Design review of a nanobody against TrbC

The target is TrbC, a type-F conjugative transfer system pilin assembly protein from Glaesserella parasuis.

Target sequence: MSSSVYAKEFKATEPLNLSENEMAYFVSFSIPEQQIVTLIKAAERRNIPIYLNGLVKNDMGATAKAILYLAQKYDIKGVLVDPVRFQHYGINAVPALVKKCGDKFDLVVGNVDIDYALELIRTEGDCK

Starting nanobody, numbered sequentially rather than by an antibody scheme: EVQLVESGGGLVQAGGSLRLSCVASGITFGDHFLAWYRQPPGNERDWVATIWGGTIDYADSVKGRFTVSRDNAKNTLYLQMNSLEPEDTATYYCWDEAAKIWGQGTLVTVSS

Co-folded model of the target and the binder:
């Protein structure tokens, strides 16, 4: 699947209080374990926060257990469940990388290396 | 066509056992996050169990009585249900998180 950068602007009435500049990496349990661990570790090495959408029907018991498993087995520490950020950035497919700059953000969707996603933003994005 | 088909439901007396199967076609389960849910009559779907990579997790109400497993060669997810109680009466559904699809369900009725 090819990857593309999508430049977008925020609506003036959005309620989420975000820093002026952030990067956010989005994953979900639709990604197989071996693959999700690789992606999370790559984002952790770059100090990019990692956000999950919860499991089916937002079952937090099942979601919490899966996160605990990853933490214990792979020493993963920086994963948060934040469906509001998914909605805010319009994340409909994972993995996805967001780089926000002020009122704008770039979005890269697809199973690509995070360094390649950052390079796409640098060359084609609004938030270089 | 992508499809999950559950089977193995039926009428069983309390204390009995059933084994449910969920066979996938059009996709390969592989290492997908798979789950069993159940919907008691007149109620919402409740989580029962998950299997993903190296972890298997159960709802407290079924822990110790139910066992989930998968056979990737047969593209099949199983739920072994032992020591069944009337409260286990429900339609049981298979879910594939990667494919975002449900099966059609299989009815389990546990009589007192």
């Amino acid at each position: 699947m090819s990857s593309s950068v999508y430049a977008k602007e925020f609506k003036a009435t959005e309620p989420l209080n975000l820093s002026e500049n952030e990067m956010a990496y989005f994953v979900s349990f639709s990604i197989p374990e071996q693959q999700i661990v690789t992606l999370i570790k790559a984002a952790e090495r770059r100090n990019i926060p990692i956000y999950l959408n919860g499991l089916v029907k937002n079952d937090m018991g099942a979601t919490a257990k899966a996160i605990l498993y990853l933490a214990q087995k792979y020493d993963i520490k920086g994963v948060l469940v934040d469906p509001v950020r998914f909605q805010h950035y319009g994340i409909n497919a994972v993995p996805a990388l967001v780089k926000k700059c002020g009122d704008k953000f770039d979005l890269v969707v697809g199973n690509v290396d995070i360094d390649y996603a950052l390079e796409l933003i640098r060359t084609e994005g609004d938030c270089k | 066509e992508v499809q999950l088909v559950e089977s193995g439901g039926g009428l069983v007396q309390a204390g009995g056992s059933l084994r449910l199967s969920c066979v996938a076609s059009g996709i390969t389960f592989g290492d997908h996050f798979l789950a069993w849910y159940r919907q008691p009559p007149g109620n919402e779907r409740d989580w029962v169990a998950t299997i993903w990579g190296g972890t298997i997790d159960y709802a407290d109400s079924v822990k110790g009585r139910f066992t989930v497993s998968r056979d990737n060669a047969k593209n099949t997810l199983y739920l072994q249900m032992n020591s069944l109680e009337p409260e286990d009466t429900a339609t049981y559904y298979c879910w594939d998180e990667a494919a975002k699809i449900w099966g059609q369900g299989t009815l389990v009725t546990v009589s007192s």

Nothing here has been measured: every structure and every change in binding is a model's prediction.

The first variant pairs T55V in CDR2 with W95L in CDR3. The binder's Thr55 rests on target Tyr69, and its Trp95 on target Val56. Computed binding goes down sharply, and the model cannot place the binder reliably. Losing the broad tryptophan ring may uncover Val56, but the two substitutions cannot be judged separately. The starting sequence remains the working design.

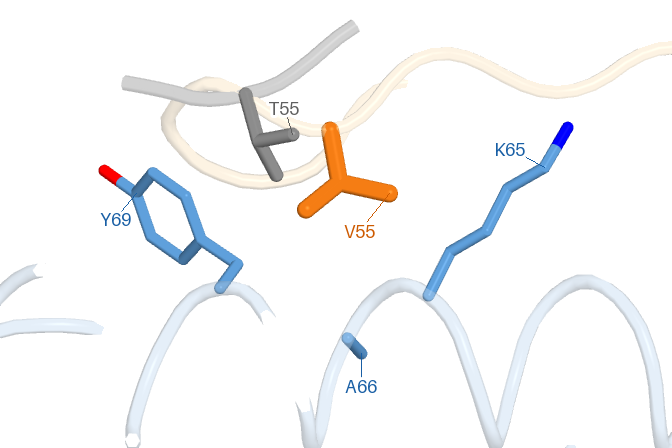
T55V beside target Lys65, Ala66 and Tyr69, with the old side chain gray, the new one orange and target residues blue. Dashes in these pictures mark polar contacts in a single prediction; the description keeps to bonds found in a majority of the models.

G53N and G54S replace adjacent CDR2 glycines. Gly53 only grazes target Glu33, while the Gly54 backbone hydrogen bonds to target Glu33 and Tyr69. The pair comes out far behind in the prediction, without a dependable pose. The loop may need glycine's small size or backbone freedom at one or both positions.

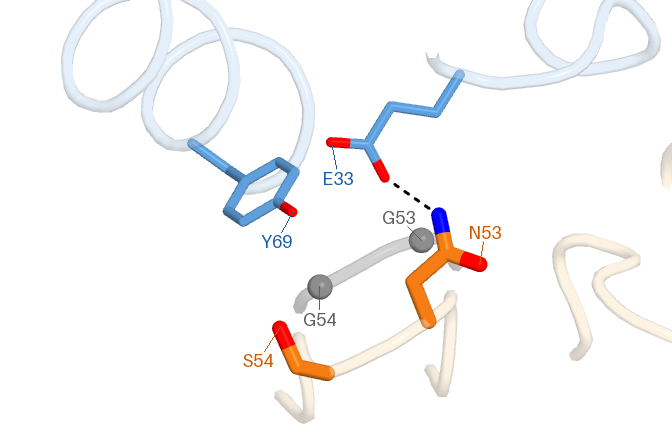
G53N and G54S near target Glu33 and Tyr69.

D57S removes the charge from a CDR2 aspartate lying against target Lys65. It is predicted to weaken binding. The modelled placement is uncertain, so lost attraction to the lysine is only a guess.

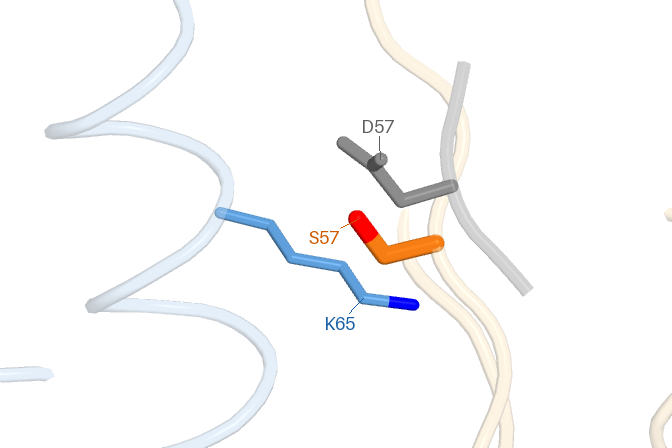
D57S beside target Lys65.

G54L puts a branched hydrophobic side chain on the glycine that bonds to target Glu33 and Tyr69. By the model, this variant is far less likely to bind. No trustworthy pose emerges, but leucine plausibly crowds the loop's close approach to the target.

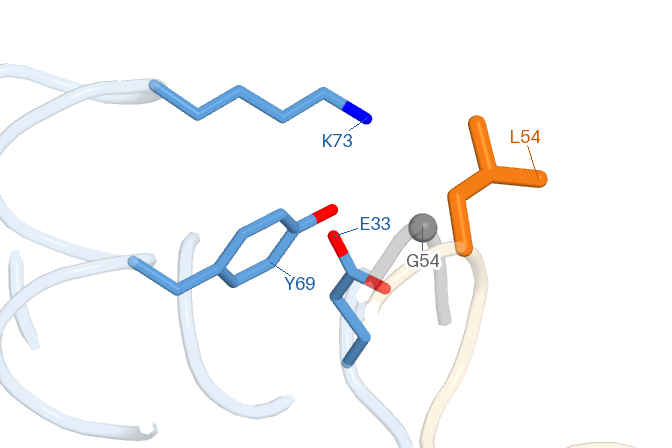
G54L with target Glu33, Tyr69 and Lys73.

T55N exchanges the threonine on target Tyr69 for an amide side chain. Computed binding goes up, and Asn55 enters the working design. It still touches Tyr69, while binder Phe33 gains contact with target Ala66 and framework Trp102 with target Lys57. Binder Gly54 loses its bond to Tyr69. The benefit may come from a small resettling of the whole interface.

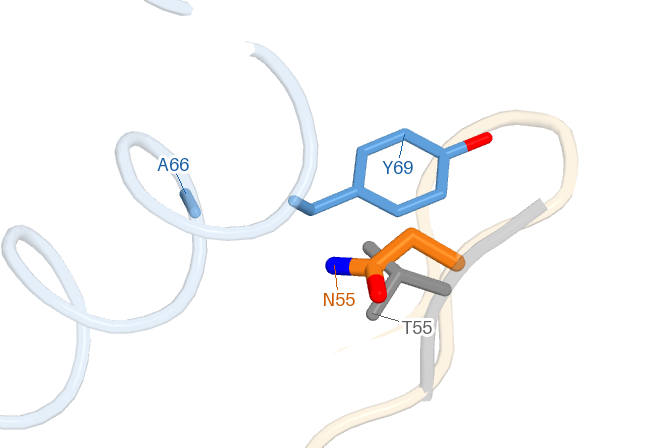
T55N beside target Ala66 and Tyr69.

Y58F takes the hydroxyl off a CDR2 tyrosine that now only brushes target Lys65. The prediction is essentially unchanged, and the substitution is not kept. Phe58 is just as peripheral, suggesting that the hydroxyl contributes little. A contact between binder Arg45 and target Lys57 disappears at no evident cost.

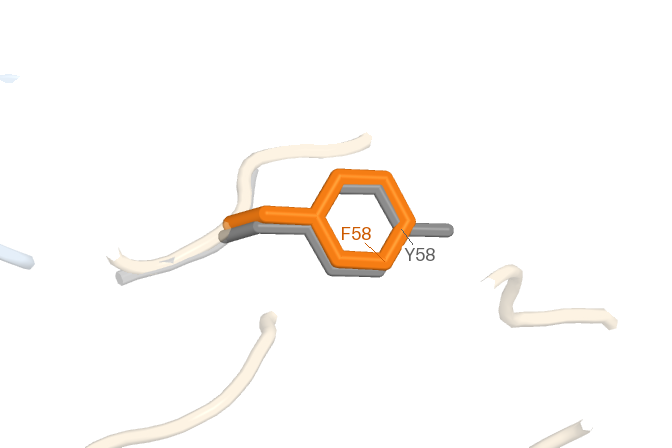
Y58F, with no target residue near enough to draw.

D57S returns on the Asn55 background, where the aspartate still lies against target Lys65. This time computed binding holds level, and Asp57 stays. Serine keeps the lysine contact, binder Gly54 regains its bond to target Tyr69, and binder Glu97 leaves target Ser30. The aspartate's value seems to depend on its surroundings.

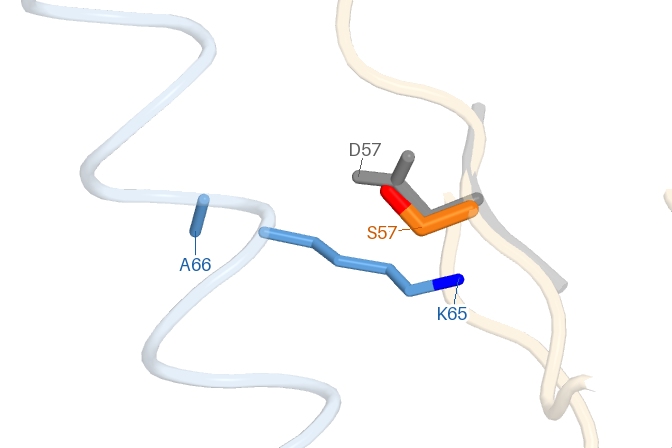
D57S with target Lys65 and Ala66.

The next variant combines D31S, at the CDR1 contact with target Pro32, and G54K, at the backbone bond to target Glu33. It is inferior by the score. Ser31 hardly reaches the proline, and Lys54 finds no lasting partner despite carrying the opposite charge to Glu33. Either loss could be responsible.

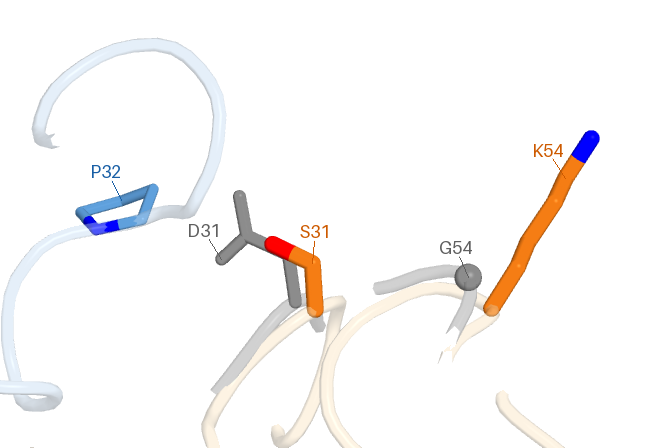
D31S and G54K near target Pro32, with the old binder laid onto the new pose.

N55L and Y58F together change the asparagine on target Tyr69 and the tyrosine that skims target Lys65. The variant comes out ahead in the prediction, and both substitutions are carried forward. Binder Leu55 lies against target Ala66 and Tyr69, and its backbone hydrogen bonds to that tyrosine. Target Lys65 gains a bond to the Phe58 backbone and a salt bridge with binder Asp57. Binder Phe33 loses target Ala66, and binder Glu97 loses target Ser30. Since Y58F alone is neutral, leucine's fit on this nonpolar helix surface is the likelier cause, though the two may cooperate.

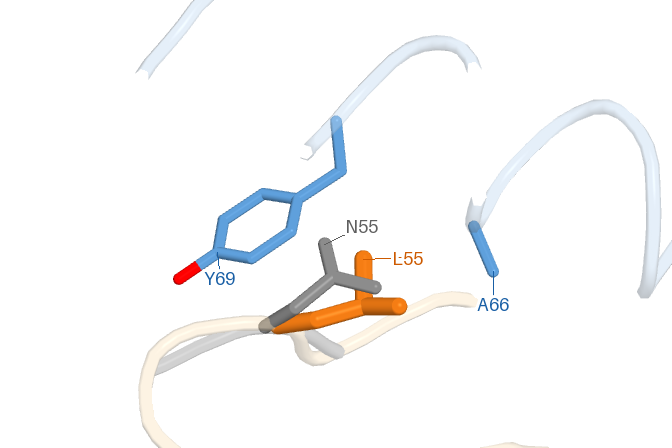
N55L beside target Ala66 and Tyr69.

L55F sets an aromatic ring in place of the binder leucine on target Ala66 and Tyr69. Computed binding goes down. Phe55 touches both and reaches target Lys65, but loses the backbone bond to Tyr69. Packing also lapses between binder Asp57 and Lys65, and between binder Tyr37 and target Lys57. The ring may be too bulky to let its neighbors settle.

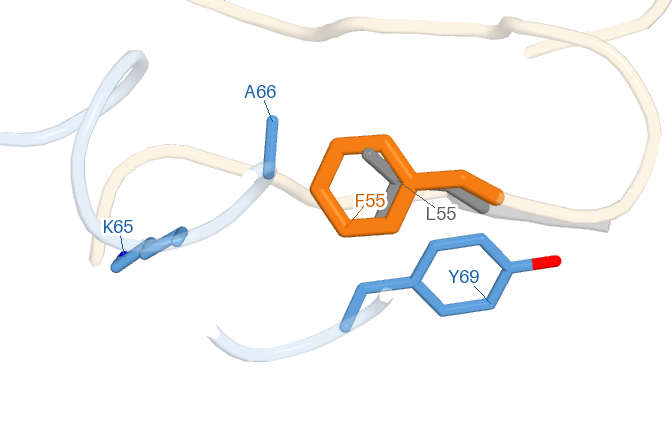
L55F with target Lys65, Ala66 and Tyr69.

F33L trims the CDR1 phenylalanine that sits against target Phe29 and Leu55. This is predicted to strengthen binding, and Leu33 joins the working design. It touches the same residues, so the contacts do not explain the gain. A smaller hydrophobic side chain may simply fit this patch more comfortably.

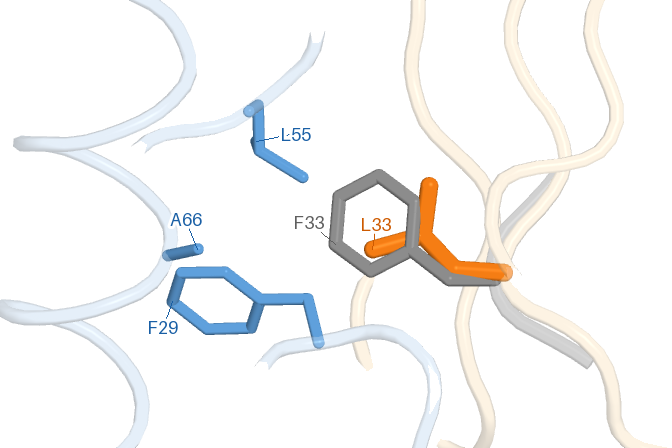
F33L among target Phe29, Leu55 and Ala66.

G54V introduces branching right beside the binder backbone that bonds to target Glu33. The variant falls far behind in the prediction. Val54 leans on target Tyr69, and the Glu33 bond is gone. In CDR2, Trp52 loses target Pro32 and its hydrogen bond to the target Ile31 backbone, picking up target Ala66 instead. New CDR1 contacts with target Pro32 and Gln34 do not compensate. Valine appears to displace the loop and its tryptophan.

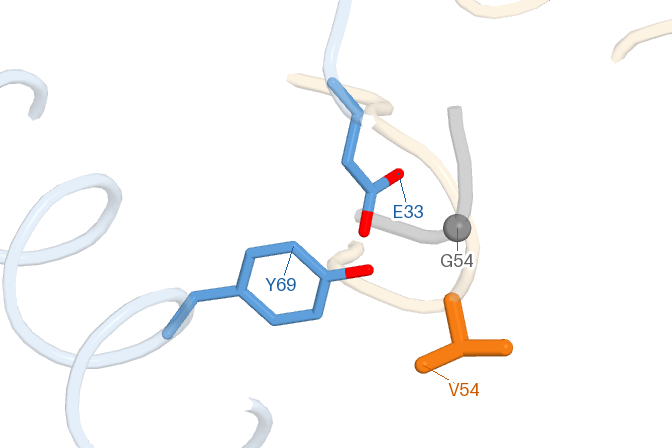
G54V near target Glu33 and Tyr69.

L55D places a carboxylate where the binder leucine covers target Ala66 and Tyr69. By the score, it is greatly inferior. Asp55 still touches Tyr69 but gives up Ala66 and the backbone bond, while binder Trp52 meets Tyr69 and loses its bond to target Ile31. Given that the similarly sized asparagine is acceptable here, partly burying a charge is the probable penalty.

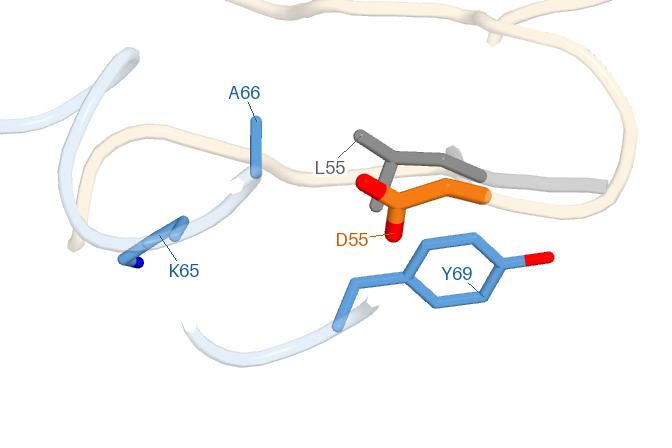
L55D with target Lys65, Ala66 and Tyr69.

E97S shortens the CDR3 glutamate that lies along target Phe29 and Leu55. Computed binding drops steeply. Binder Ser97 and Leu33 both form hydrogen bonds to the Phe29 backbone, but framework Tyr37 trades its bond to the target Val56 backbone for one to target Asp59. Binder Trp47 loses Asp59, and binder Ala98 loses target Ser30. Glutamate's length may supply packing that keeps this side of the interface in register.

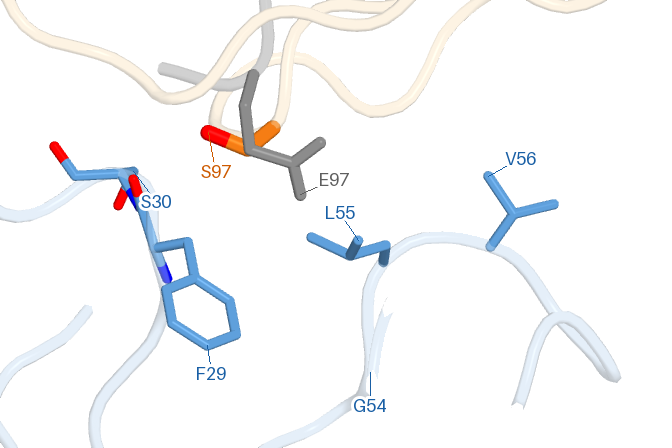
E97S among target Phe29, Ser30, Gly54, Leu55 and Val56.

F58M substitutes a flexible chain for the CDR2 ring, which has only marginal contact with target Lys65. The model finds this variant less likely to bind. The Met58 backbone bonds to Lys65, but binder Tyr37 loses its bond to target Val56, and binder Trp102 parts from target Lys57. An aromatic ring here may support the binding surface indirectly.

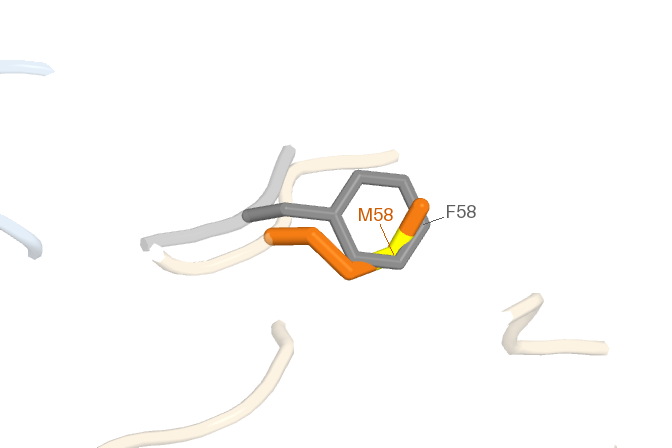
F58M, with no target residue within drawing range.

G54S, now on its own, adds a small polar side chain to the glycine bonded to target Glu33. It is predicted to weaken binding. Ser54 hydrogen bonds to target Tyr69 through both backbone and side chain, but the Glu33 bond disappears. Binder Trp52 again loses target Pro32 and its bond to Ile31, and framework Asp60 loses its salt bridge with target Lys65. Even serine seems enough to shift the loop.

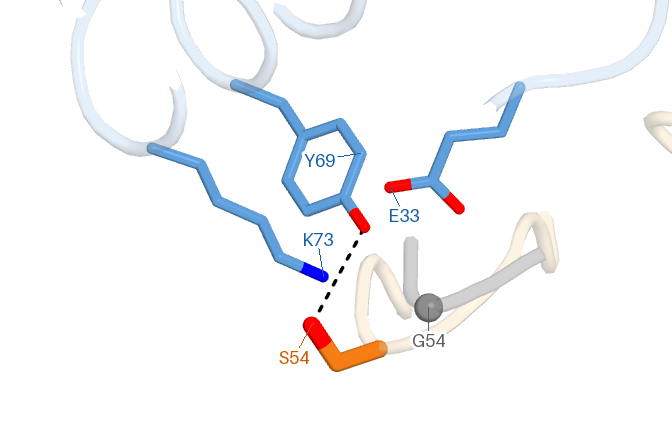
G54S with target Glu33, Tyr69 and Lys73.

G54P with L55D alters both the glycine at target Glu33 and the leucine on target Ala66 and Tyr69. Computed binding goes far down, and no reliable complex is modelled. L55D is already costly alone, so proline's share is unknown, although it would restrict the backbone and remove its hydrogen bond donor.

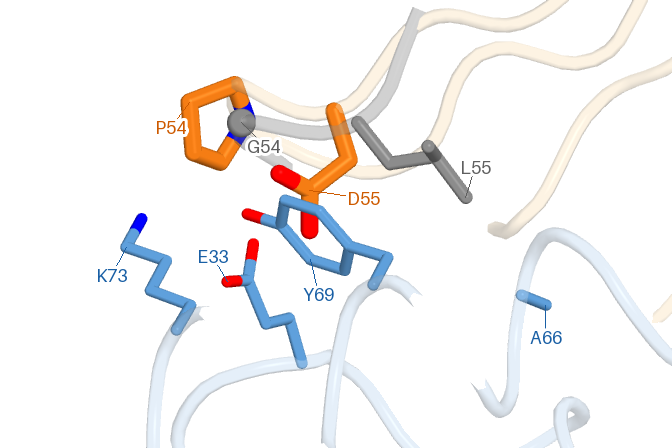
G54P and L55D laid onto the earlier design's pose, with target Glu33, Ala66, Tyr69 and Lys73.

D31F puts an aromatic ring in place of the CDR1 aspartate touching target Pro32. It comes out behind in the prediction. Phe31 also touches the proline, so the contacts offer no explanation.

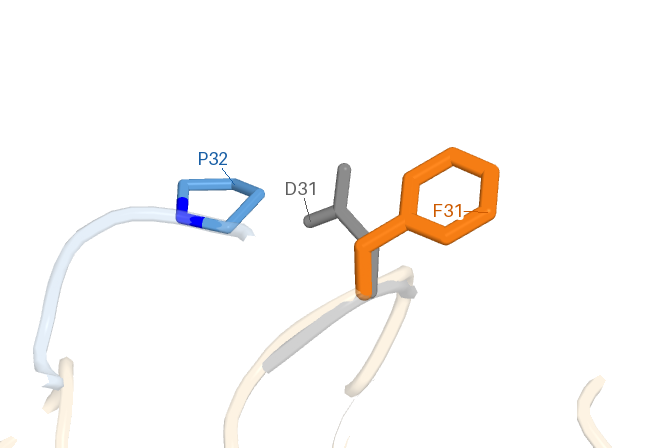
D31F beside target Pro32.

The best design carries F33L, T55L and Y58F relative to the start. It is far superior to the starting nanobody by the score, and its interface is modelled with confidence.

Final sequence: EVQLVESGGGLVQAGGSLRLSCVASGITFGDHLLAWYRQPPGNERDWVATIWGGLIDFADSVKGRFTVSRDNAKNTLYLQMNSLEPEDTATYYCWDEAAKIWGQGTLVTVSS

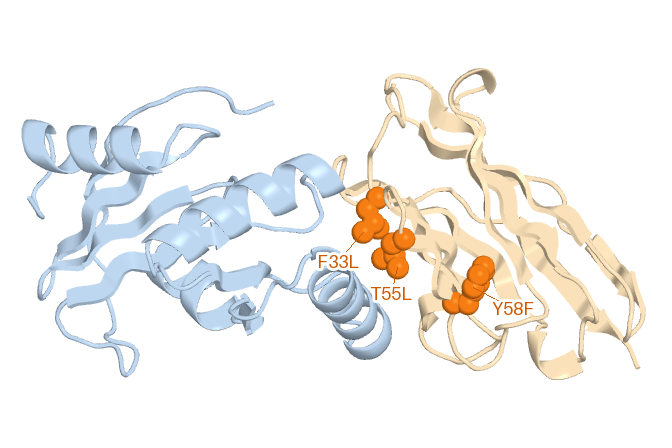
The whole final complex, with the target pale blue, the binder pale orange and the side chains that differ from the start as orange spheres.

The predictions favor a binder whose CDR2 sits close against the target. Position 54 should stay glycine, with its backbone bonded to target Glu33, since every variant replacing it lowers computed binding. That glycine appears to help seat binder Trp52, itself never varied, against target Phe29, Pro32, Glu33, Ile36 and Leu70, with a hydrogen bond to the Ile31 backbone. Medium-sized hydrophobic side chains suit the nearby patches: leucine is preferred to phenylalanine both at binder position 55, on target Ala66 and Tyr69, and at position 33, on target Phe29 and Leu55.

Elsewhere on the binder, the model favors glutamate over serine at 97, an aromatic ring at 58 and aspartate over phenylalanine at 31. Binder Asp57 and Asp60 pair with target Lys65, though the evidence for needing Asp57 is mixed. Binder Tyr37, Trp95 and Trp102 gather around target Val56, and binder Trp47 covers target Asp59, Ala62 and Lys65, but none of these aromatics is tested alone. The predictions argue against any side chain at 54, a negative charge or large ring at 55, and substitutions that gain a local hydrogen bond while pulling Trp52 or Tyr37 off the target backbone.